# A nanobody against a Streptosporangiales phosphodiesterase

Our starting design is a nanobody that sits against the edge of a strand and a neighboring helical surface on its target, a phosphodiesterase from Streptosporangiales. Everything we see is computed rather than measured: the interfaces are models, and the effects on binding are predicted from them.

Target sequence: MRKTRAVSTDWRQEIERSGYYPGLVIDAVASALGDESAEAFVVHHEATFDPAMEMRRHITVLLLTATRLIVCHTDDHPADEPGGRPHASTTTDANQLGNIQSVALTRVVSDPANYAPGTLPSEAVLTIGLSVNWGSMANIDLEPASCSDDSCELDHGYTGAITAEPLTVRVSQAADGAESVANLLHFTSALSAATGR

Starting nanobody: QVQLVETGGGLVQAGGSLRLSCAASGSTSSINAMGWFRQAPGKEREFVATIGRSGVFTYYADSVKGRFTISRDNGKNMVYLQMHSLKPEDTAIYYCAANGGTYTPIESYYEYWGQGTQVTVSS

Predicted starting complex, target first:
């Protein structure tokens, strides 16, 4: 079994270690954090290959402070037009701890019949329910409204629904290492304690 | 570079109280979490308590919950462990530890360690 090495000394160093637009990501997180201390954090990055053999990466940063949960997600995007330049977008949400609706942890355990207490799960999935009214994590699906009366000249506008999407972070020992799973478990414990969830 | 120095250890009768102190010096702005670990003779070092930079987030080993309280004074770069209702099984060398990342019970996350202070609880 591979031994877990210590996590980096702070969230800036962990973002630098990812190598994924670290300056951009650090600036975004620092702006949202302001003068507060990050008490706990998760830096989770993934890499995928597209059909053009370009490496595409995503990074999610979670920071827990005495007052807020800060979420920063950064994505690559291909150029908008042929011959244009690719771009990245970074979205930062700062959520008061009182606005956190739920904190859910799913633990995936191998060979449950032989489970020993305290065993690190093979995967952990953190799911966070946030309030829709704060303008983050909401999906809006709209379709044109219709009228059954052929003589109707009114613009009926749109009908649709607004749904809240939970924030989800999945880590596994196989893909991310045992230390990443252990860190997510502890971060979740800290967040749950801070929110009463 | 961070240096940690523990004080306040000693001999105390069972049921007694003791307060450990840990002074941090050097590059202390890089410290987030500070904590206490202990090692009894012939045993592996074990987690006792940890505290985050704000002082709001604390976490305790089950064996000390309700008896030990961790606190910190960032103005003095000090961390304290107030111990009450001490038992002979609390006898150990107590180490102060620090890291720049998340507060955690996991020993491997701590980069800086003091030399330790002996606590002996007589029956």
């Amino acid at each position: 079994m591979r031994k877990t090495r210590a996590v980096s000394t702070d969230w800036r160093q962990e973002i630098e270690r990812s190598g994924y637009y670290p300056g951009l990501v650090i600036d975004a997180v620092a702006s949202a954090l302001g003068d507060e201390s990050a008490e706990a954090f998760v830096v989770h990055h993934e890499a995928t290959f597209d059909p053009a053999m370009e490496m595409r990466r995503h990074i999610t940063v979670l920071l827990l402070t005495a007052t807020r949960l800060i979420v920063c997600h950064t994505d690559d995007h291909p150029a908008d037009e042929p011959g244009g330049r690719p771009h990245a977008s970074t979205t930062t949400d700062a959520n008061q701890l009182g606005n956190i609706q739920s904190v859910a942890l799913t633990r995936v355990v191998s060979d449950p019949a032989n489970y020993a207490p305290g065993t690190l799960p093979s995967e952990a999935v953190l799911t966070i329910g946030l309030s829709v009214n704060w303008g983050s994590m909401a999906n809006i699906d709209l379709e044109p409204a219709s009228c059954s009366d052929d003589s109707c000249e009114l613009d009926h506008g749109y009908t649709g629904a607004i749904t809240a999407e939970p924030l989800t972070v999945r880590v596994s020992q196989a893909a991310d290492g045992a230390e990443s799973v252990a860190n997510l478990l502890h971060f979740t414990s800290a967040l749950s304690a801070a929110t009463g969830r | 570079q961070v240096q940690l120095v523990e004080t306040g250890g000693g001999l105390v009768q069972a049921g007694g109280s003791l307060r450990l102190s840990c002074a941090a010096s050097g590059s202390t702005s890089s410290i987030n979490a500070m904590g206490w670990f202990r090692q009894a003779p012939g045993k592996e070092r074990e987690f006792v308590a940890t505290i985050g930079r704000s002082g709001v987030f604390t976490y305790y080993a089950d064996s000390v919950k309700g008896r030990f309280t961790i606190s910190r004074d960032n103005g003095k770069n000090m961390v304290y462990l107030q111990m009450h209702s001490l038992k002979p099984e609390d006898t150990a060398i107590y180490y102060c530890a620090a890291n720049g990342g998340t507060y955690t019970p996991i020993e491997s996350y701590y980069e800086y360690w003091g030399q330790g202070t002996q606590v002996t609880v007589s029956s």

Numbering runs sequentially along each chain, without an antibody scheme. The target's Glu39 is a hub, hydrogen bonding with binder Asn32 in CDR1, Arg53 and Ser54 in CDR2, and Tyr103 in CDR3. Binder Phe57 lies against target Glu39, Leu64, Thr65, Ala66 and Ala194. CDR3 also covers the target's helical Ala182, Asn183, His186 and Ala190, and reaches its Val7 and Thr9.

Every mutation is in the binder, and each trial is compared with the best design so far, the reference.

## Trial 1: threonine 104 to leucine

Changing threonine 104 to leucine in CDR3 gives a large predicted loss. The threonine only grazes target His186, and the leucine variant has no reliable pose. The loop, as it stands, may not accommodate the larger side chain.

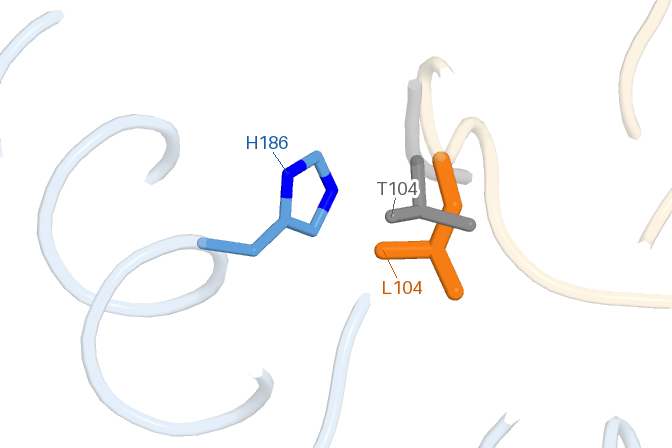
Threonine 104 to leucine beside target His186, with the old side chain gray, the new one orange and target residues blue. Each close-up shows one of several predicted models, with close polar atoms joined by dashes; the discussion ignores those that don't recur across predictions.

## Trial 2: threonine 102 to serine

With threonine 102 to serine, also in CDR3, predicted binding is improved. Serine keeps the threonine's contact with target Ala40 and adds a hydrogen bond to the backbone of target Phe41. Shedding a methyl group plausibly lets the hydroxyl turn toward the strand. This variant becomes the reference.

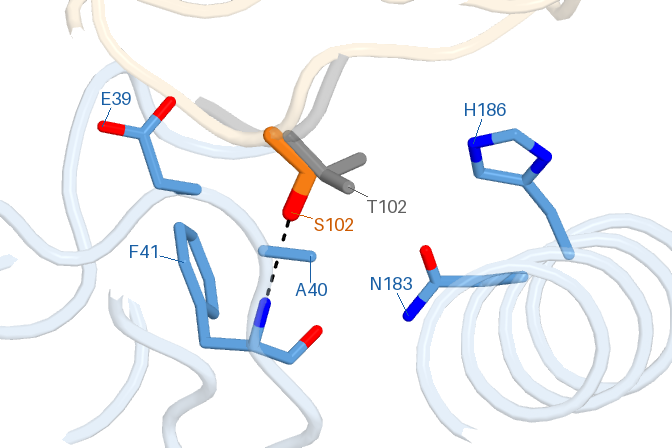
Threonine 102 to serine, with target Glu39, Ala40, Phe41, Asn183 and His186.

## Trial 3: serine 102 to threonine, tyrosine 103 to aspartate

Serine 102 to threonine with tyrosine 103 to aspartate scores far below the reference, and no convincing pose emerges. Tyr103 normally pairs backbone to backbone with target Glu39 and rests against Glu39, Ala40, His186 and Ala190. The starting design holds a pose with Thr102, so suspicion falls on the aspartate, which replaces a broad ring with a negative charge near a glutamate.

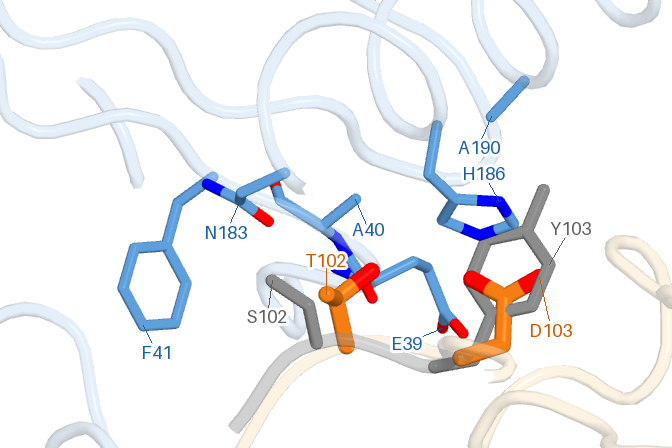
Tyrosine 103 to aspartate and serine 102 to threonine, laid onto the earlier pose, with target Glu39, Ala40, Phe41 and His186.

## Trial 4: threonine 104 to leucine

Threonine 104 to leucine, now alongside Ser102, is computed to be strongly unfavorable. Where threonine skims target His186, leucine presses against it and Asn183. But binder Ser102 loses target Ala40, binder Ile106 loses target Ala182, and the hydrogen bond to target Glu179 passes from binder Ser108 to Tyr109. The leucine seems to win its contacts by unsettling its neighbors.

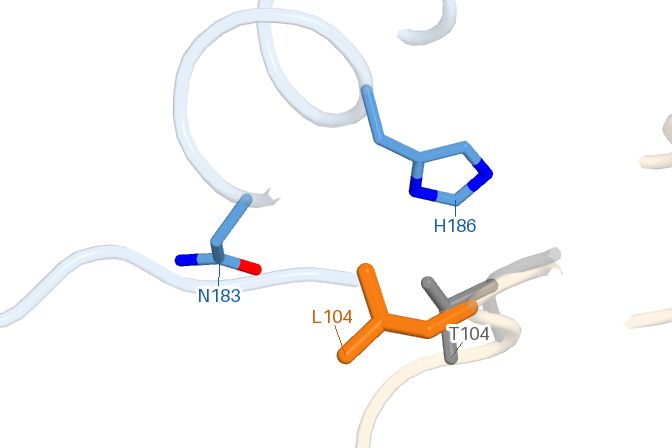
Threonine 104 to leucine, with target Asn183 and His186.

## Trial 5: tyrosine 103 to arginine, proline 105 to isoleucine

A large predicted loss follows from tyrosine 103 to arginine together with proline 105 to isoleucine. Both original rings lie against target His186, and the variant cannot be placed with confidence. Losing the flat aromatic surface could be responsible, as could losing proline's restraint on the loop.

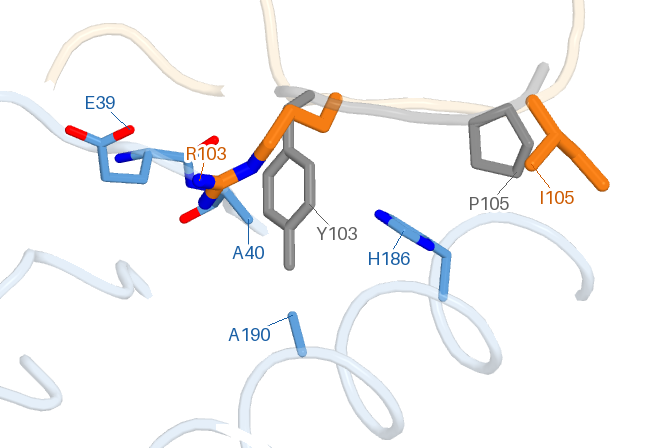
Tyrosine 103 to arginine and proline 105 to isoleucine, laid onto the earlier pose, with target Glu39, Ala40, His186 and Ala190.

## Trial 6: tyrosine 103 to phenylalanine

Tyrosine 103 to phenylalanine leaves predicted binding essentially unchanged. The backbone pairing with target Glu39 and the contact with Ala190 survive, while the other packing and the bond to His186 go. Binder Asn32 gains contact with target Glu39, but binder Gly101 and Tyr109 let go of target Thr9 and Asn183, respectively. The hydroxyl appears dispensable, though the reference keeps its tyrosine.

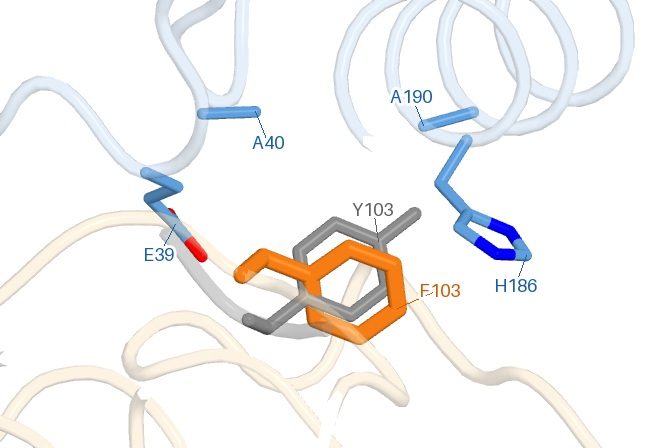
Tyrosine 103 to phenylalanine, with target Glu39, Ala40, His186 and Ala190.

## Trial 7: serine 54 to alanine

In CDR2, serine 54 to alanine sharply reduces predicted binding. Serine bonds to target Glu39 through both backbone and side chain, and alanine keeps only the backbone link. With nothing removed but a hydroxyl, we can reasonably infer that this hydrogen bond matters.

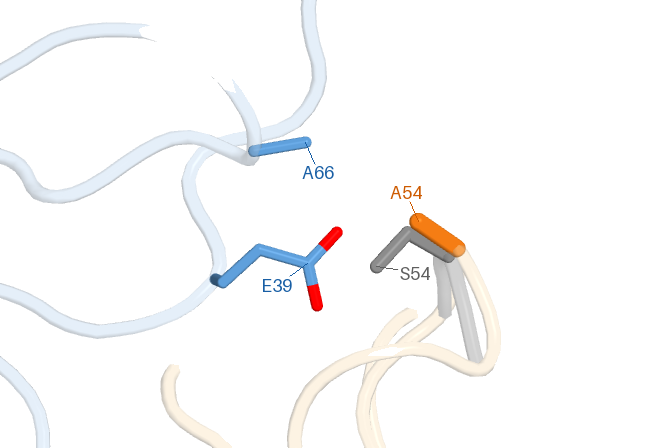
Serine 54 to alanine, with target Glu39 and Ala66.

## Trial 8: tyrosine 103 to glutamine

Tyrosine 103 to glutamine scores far below the reference, with no dependable pose. Glutamine can make hydrogen bonds, but it probably cannot replace a ring's coverage of target Glu39, Ala40, His186 and Ala190.

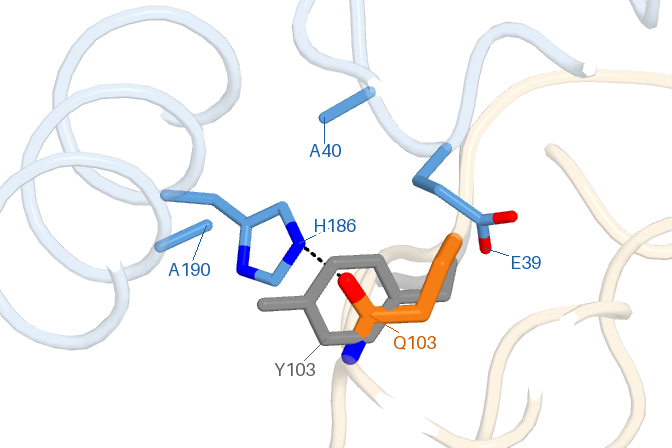
Tyrosine 103 to glutamine, with target Glu39, Ala40, His186 and Ala190.

## Trial 9: tyrosine 103 to methionine, isoleucine 106 to valine

Pairing tyrosine 103 to methionine with isoleucine 106 to valine is computed to be highly unfavorable, and the pose becomes uncertain. Methionine is hydrophobic but lacks the flat ring, while valine shortens the side chain that touches target Ala182. Either change could undermine CDR3's seat on the helix.

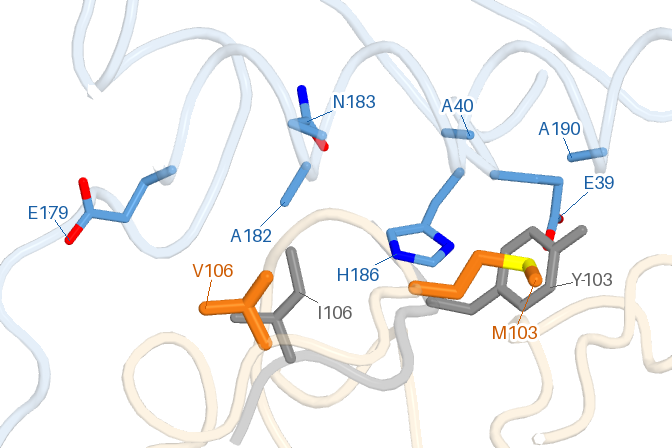
Tyrosine 103 to methionine and isoleucine 106 to valine, with target residues including Glu39, Ala182, His186 and Ala190.

## Trial 10: tyrosine 103 to phenylalanine, threonine 104 to leucine

Tyrosine 103 to phenylalanine combined with threonine 104 to leucine gives a predicted gain. Phe103 keeps the backbone pairing with target Glu39 and the packing against Glu39, Ala40 and Ala190, but releases His186. Leu104 goes well beyond threonine's glancing touch, nestling against target Ala40, His186 and Phe187. Binder Tyr59 gains hydrogen bonds to target His186 and Ser189, while binder Ser102 gives up its Ala40 contact and its bond to Phe41.

On this same reference, phenylalanine alone is neutral and leucine alone is a large predicted loss, so the benefit belongs to the pair. Perhaps removing the hydroxyl lets the ring shift enough for leucine to settle in. We carry both mutations forward with Ser102 as the new reference.

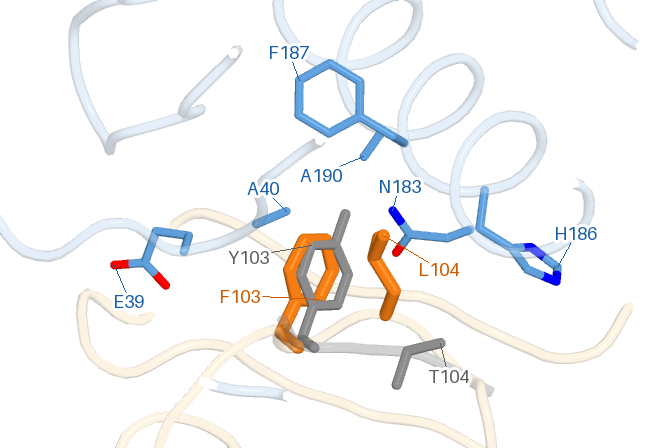
Tyrosine 103 to phenylalanine and threonine 104 to leucine, with target Glu39, Ala40, Asn183, His186, Phe187 and Ala190.

## Trial 11: arginine 53 to threonine, tyrosine 109 to isoleucine

Predicted binding is greatly reduced by arginine 53 to threonine with tyrosine 109 to isoleucine. Thr53 preserves the backbone bond to target Glu39 and adds contact with Ser37. Tyr109 had touched target Val7 and both touched and bonded to Asn183, whereas isoleucine reaches only Thr9. Hydrogen bonds from binder Asn32 and Tyr59 also disappear. Position 109 looks the likelier cause, but neither mutation is tested alone.

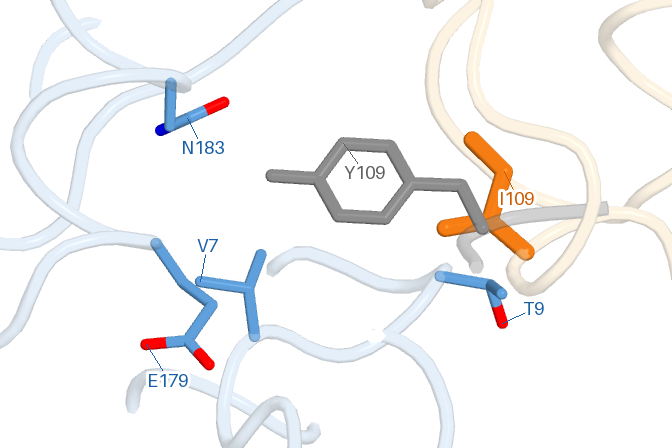
Tyrosine 109 to isoleucine, with target Val7, Thr9, Glu179 and Asn183.

## Trial 12: valine 56 to arginine

Valine 56 to arginine, in CDR2, scores about level with the reference. Arginine retains valine's contact with target Ala66 and adds hydrogen bonds to the backbone of Ala66 and Ala194. The contacts don't explain why this brings no benefit, though ordering a flexible, charged side chain has a cost. Valine stays.

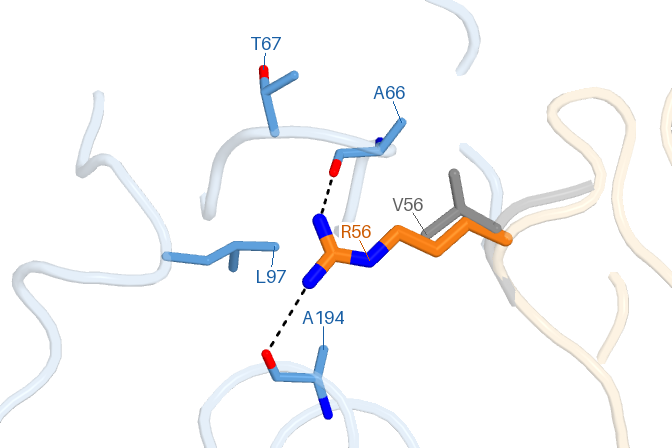
Valine 56 to arginine, with target Ala66, Thr67, Leu97 and Ala194.

## Trial 13: tyrosine 59 to arginine

Tyrosine 59 to arginine, on the CDR2 side, brings a large predicted loss. Tyrosine lies against target His186 and Ser189 and bonds to both, while arginine keeps only a bond to His186. Binder Phe103 and Leu104 both lose target Ala40, and binder Asn32 loses target Ala38, despite new contacts from binder Arg53 and Phe103. The tyrosine ring may help hold the whole interface in position.

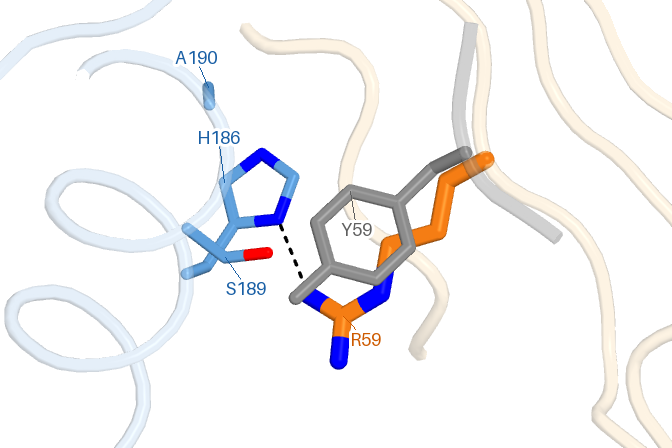
Tyrosine 59 to arginine, with target His186, Ser189 and Ala190.

## Trial 14: glycine 52 to leucine

Glycine 52 to leucine is computed to be very unfavorable and yields no trustworthy pose. This CDR2 glycine just brushes target Glu39, beside the binder residues that bond to it. A bulky side chain probably crowds that arrangement or distorts the loop.

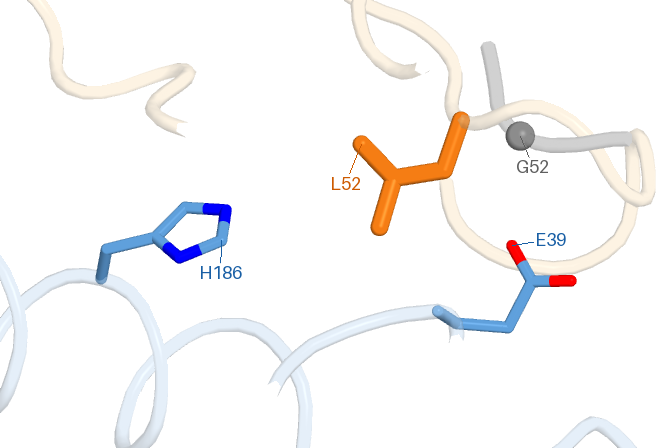
Glycine 52 to leucine, with target Glu39 and His186.

## Trial 15: phenylalanine 103 to methionine, leucine 104 to threonine

With phenylalanine 103 to methionine and leucine 104 to threonine, predicted binding falls steeply. Met103 keeps the backbone pairing with target Glu39 but none of the ring's packing, and Thr104 has no lasting contact in place of leucine's. Binder Ser102 regains its bond to target Phe41, yet binder Val56, Tyr59 and Tyr109 each lose an interaction. Backbone pairing apparently cannot make up for the missing hydrophobic contacts.

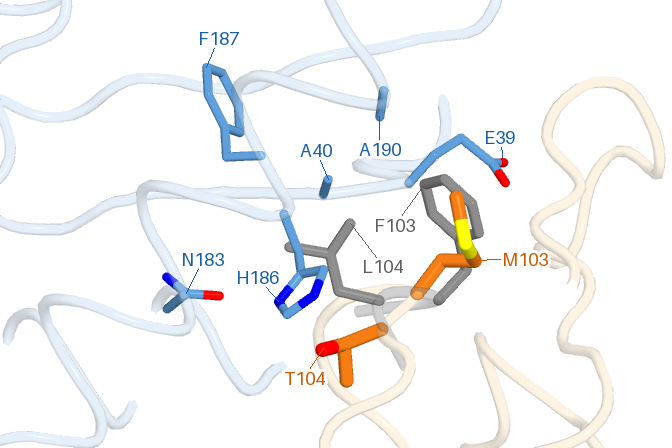
Phenylalanine 103 to methionine and leucine 104 to threonine, with target Glu39, Ala40, His186, Phe187 and Ala190.

## Trial 16: serine 102 to leucine

Serine 102 to leucine scores far below the reference and has no clear pose. By now the serine pairs its backbone with target Thr9 and touches Phe41. Since serine also scores above threonine in the earlier comparison, this looks like a tight spot suited to a small residue.

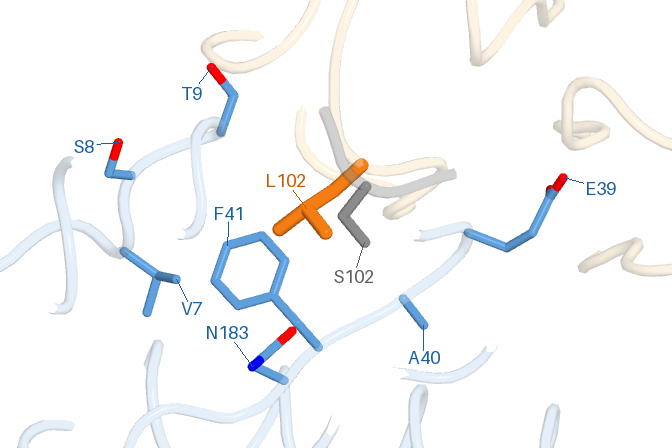
Serine 102 to leucine, with target residues including Thr9, Glu39, Ala40 and Phe41.

## Trial 17: glycine 52 to tyrosine, serine 54 to leucine

We see a large predicted loss for glycine 52 to tyrosine with serine 54 to leucine, and no settled pose. The pair adds bulk beside target Glu39 and removes the hydroxyl that bonds to it. Given the earlier trials at these positions, either could suffice.

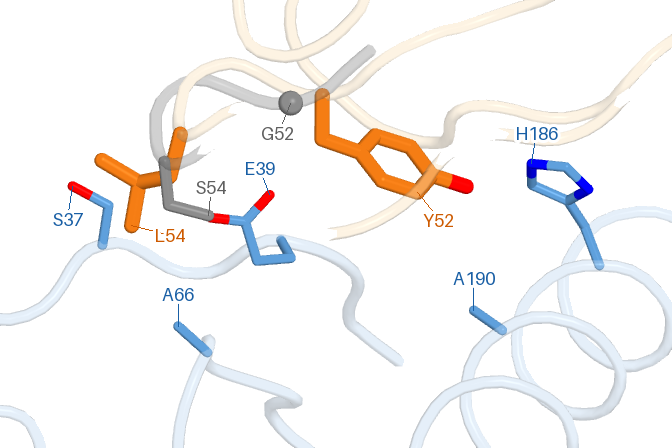
Serine 54 to leucine and glycine 52 to tyrosine, with target residues including Ser37, Glu39 and Ala66.

## Trial 18: glycine 101 to leucine, tyrosine 109 to arginine

Glycine 101 to leucine plus tyrosine 109 to arginine is computed to be strongly unfavorable, leaving the pose in doubt. Gly101 passes close to target Thr9, Ala38 and Glu39, where leucine may not fit, and arginine replaces the ring that meets target Val7 and Asn183. We cannot separate the two effects.

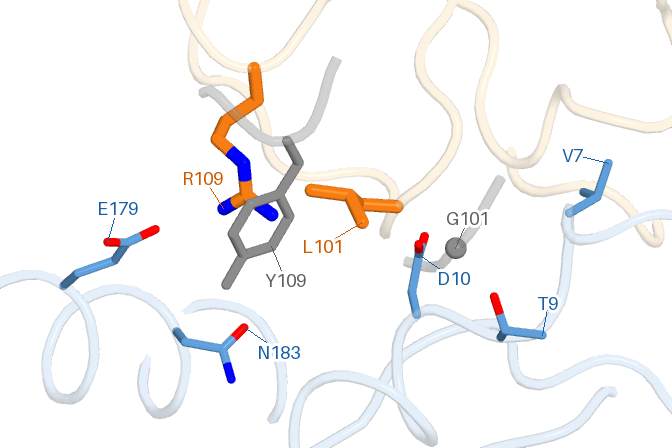
Glycine 101 to leucine and tyrosine 109 to arginine, with target Val7, Thr9, Asp10, Glu179 and Asn183.

## The final design

The best design comes from trial 10 and carries threonine 102 to serine, tyrosine 103 to phenylalanine and threonine 104 to leucine. Its predicted binding is greatly improved over the start, with moderate confidence in the modelled interface.

Final nanobody: QVQLVETGGGLVQAGGSLRLSCAASGSTSSINAMGWFRQAPGKEREFVATIGRSGVFTYYADSVKGRFTISRDNGKNMVYLQMHSLKPEDTAIYYCAANGGSFLPIESYYEYWGQGTQVTVSS

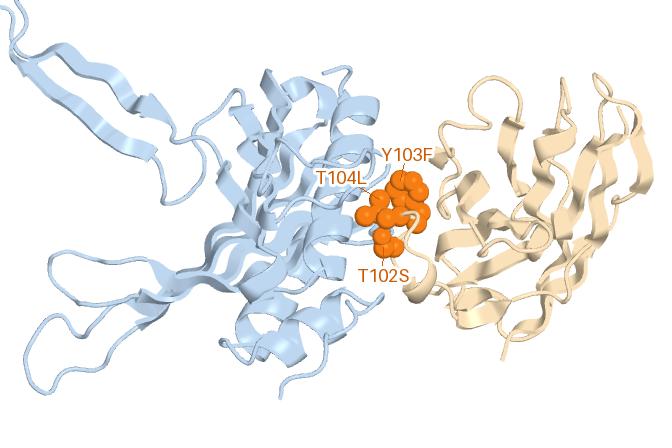
The whole final complex, with the target pale blue, the binder pale orange and the side chains that differ from the start as orange spheres.

## What this target wants

The predictions favor a binder that hydrogen bonds to target Glu39 while covering the hydrophobic surface between that strand and the helix around His186. In the binder, that means a hydroxyl at 54, a small serine at 102 and an aromatic ring at 103. Leucine at 104 reaches target Ala40, His186 and Phe187, but is favored with phenylalanine beside it and disfavored with tyrosine.

Around this core, the models favor keeping binder Tyr59 against target His186 and Ser189 and, less certainly, binder Tyr109 against target Val7 and Asn183. Binder Phe57 keeps its broad contacts from start to finish, though it is never varied, and position 56 accepts valine or arginine.

The predictions argue against bulk at binder positions 52 and 102, and possibly 101, and against nonaromatic residues at 103. They also give no reason to chase extra contacts for their own sake: a new contact can come at the expense of its neighbors, so adjacent positions are best judged together.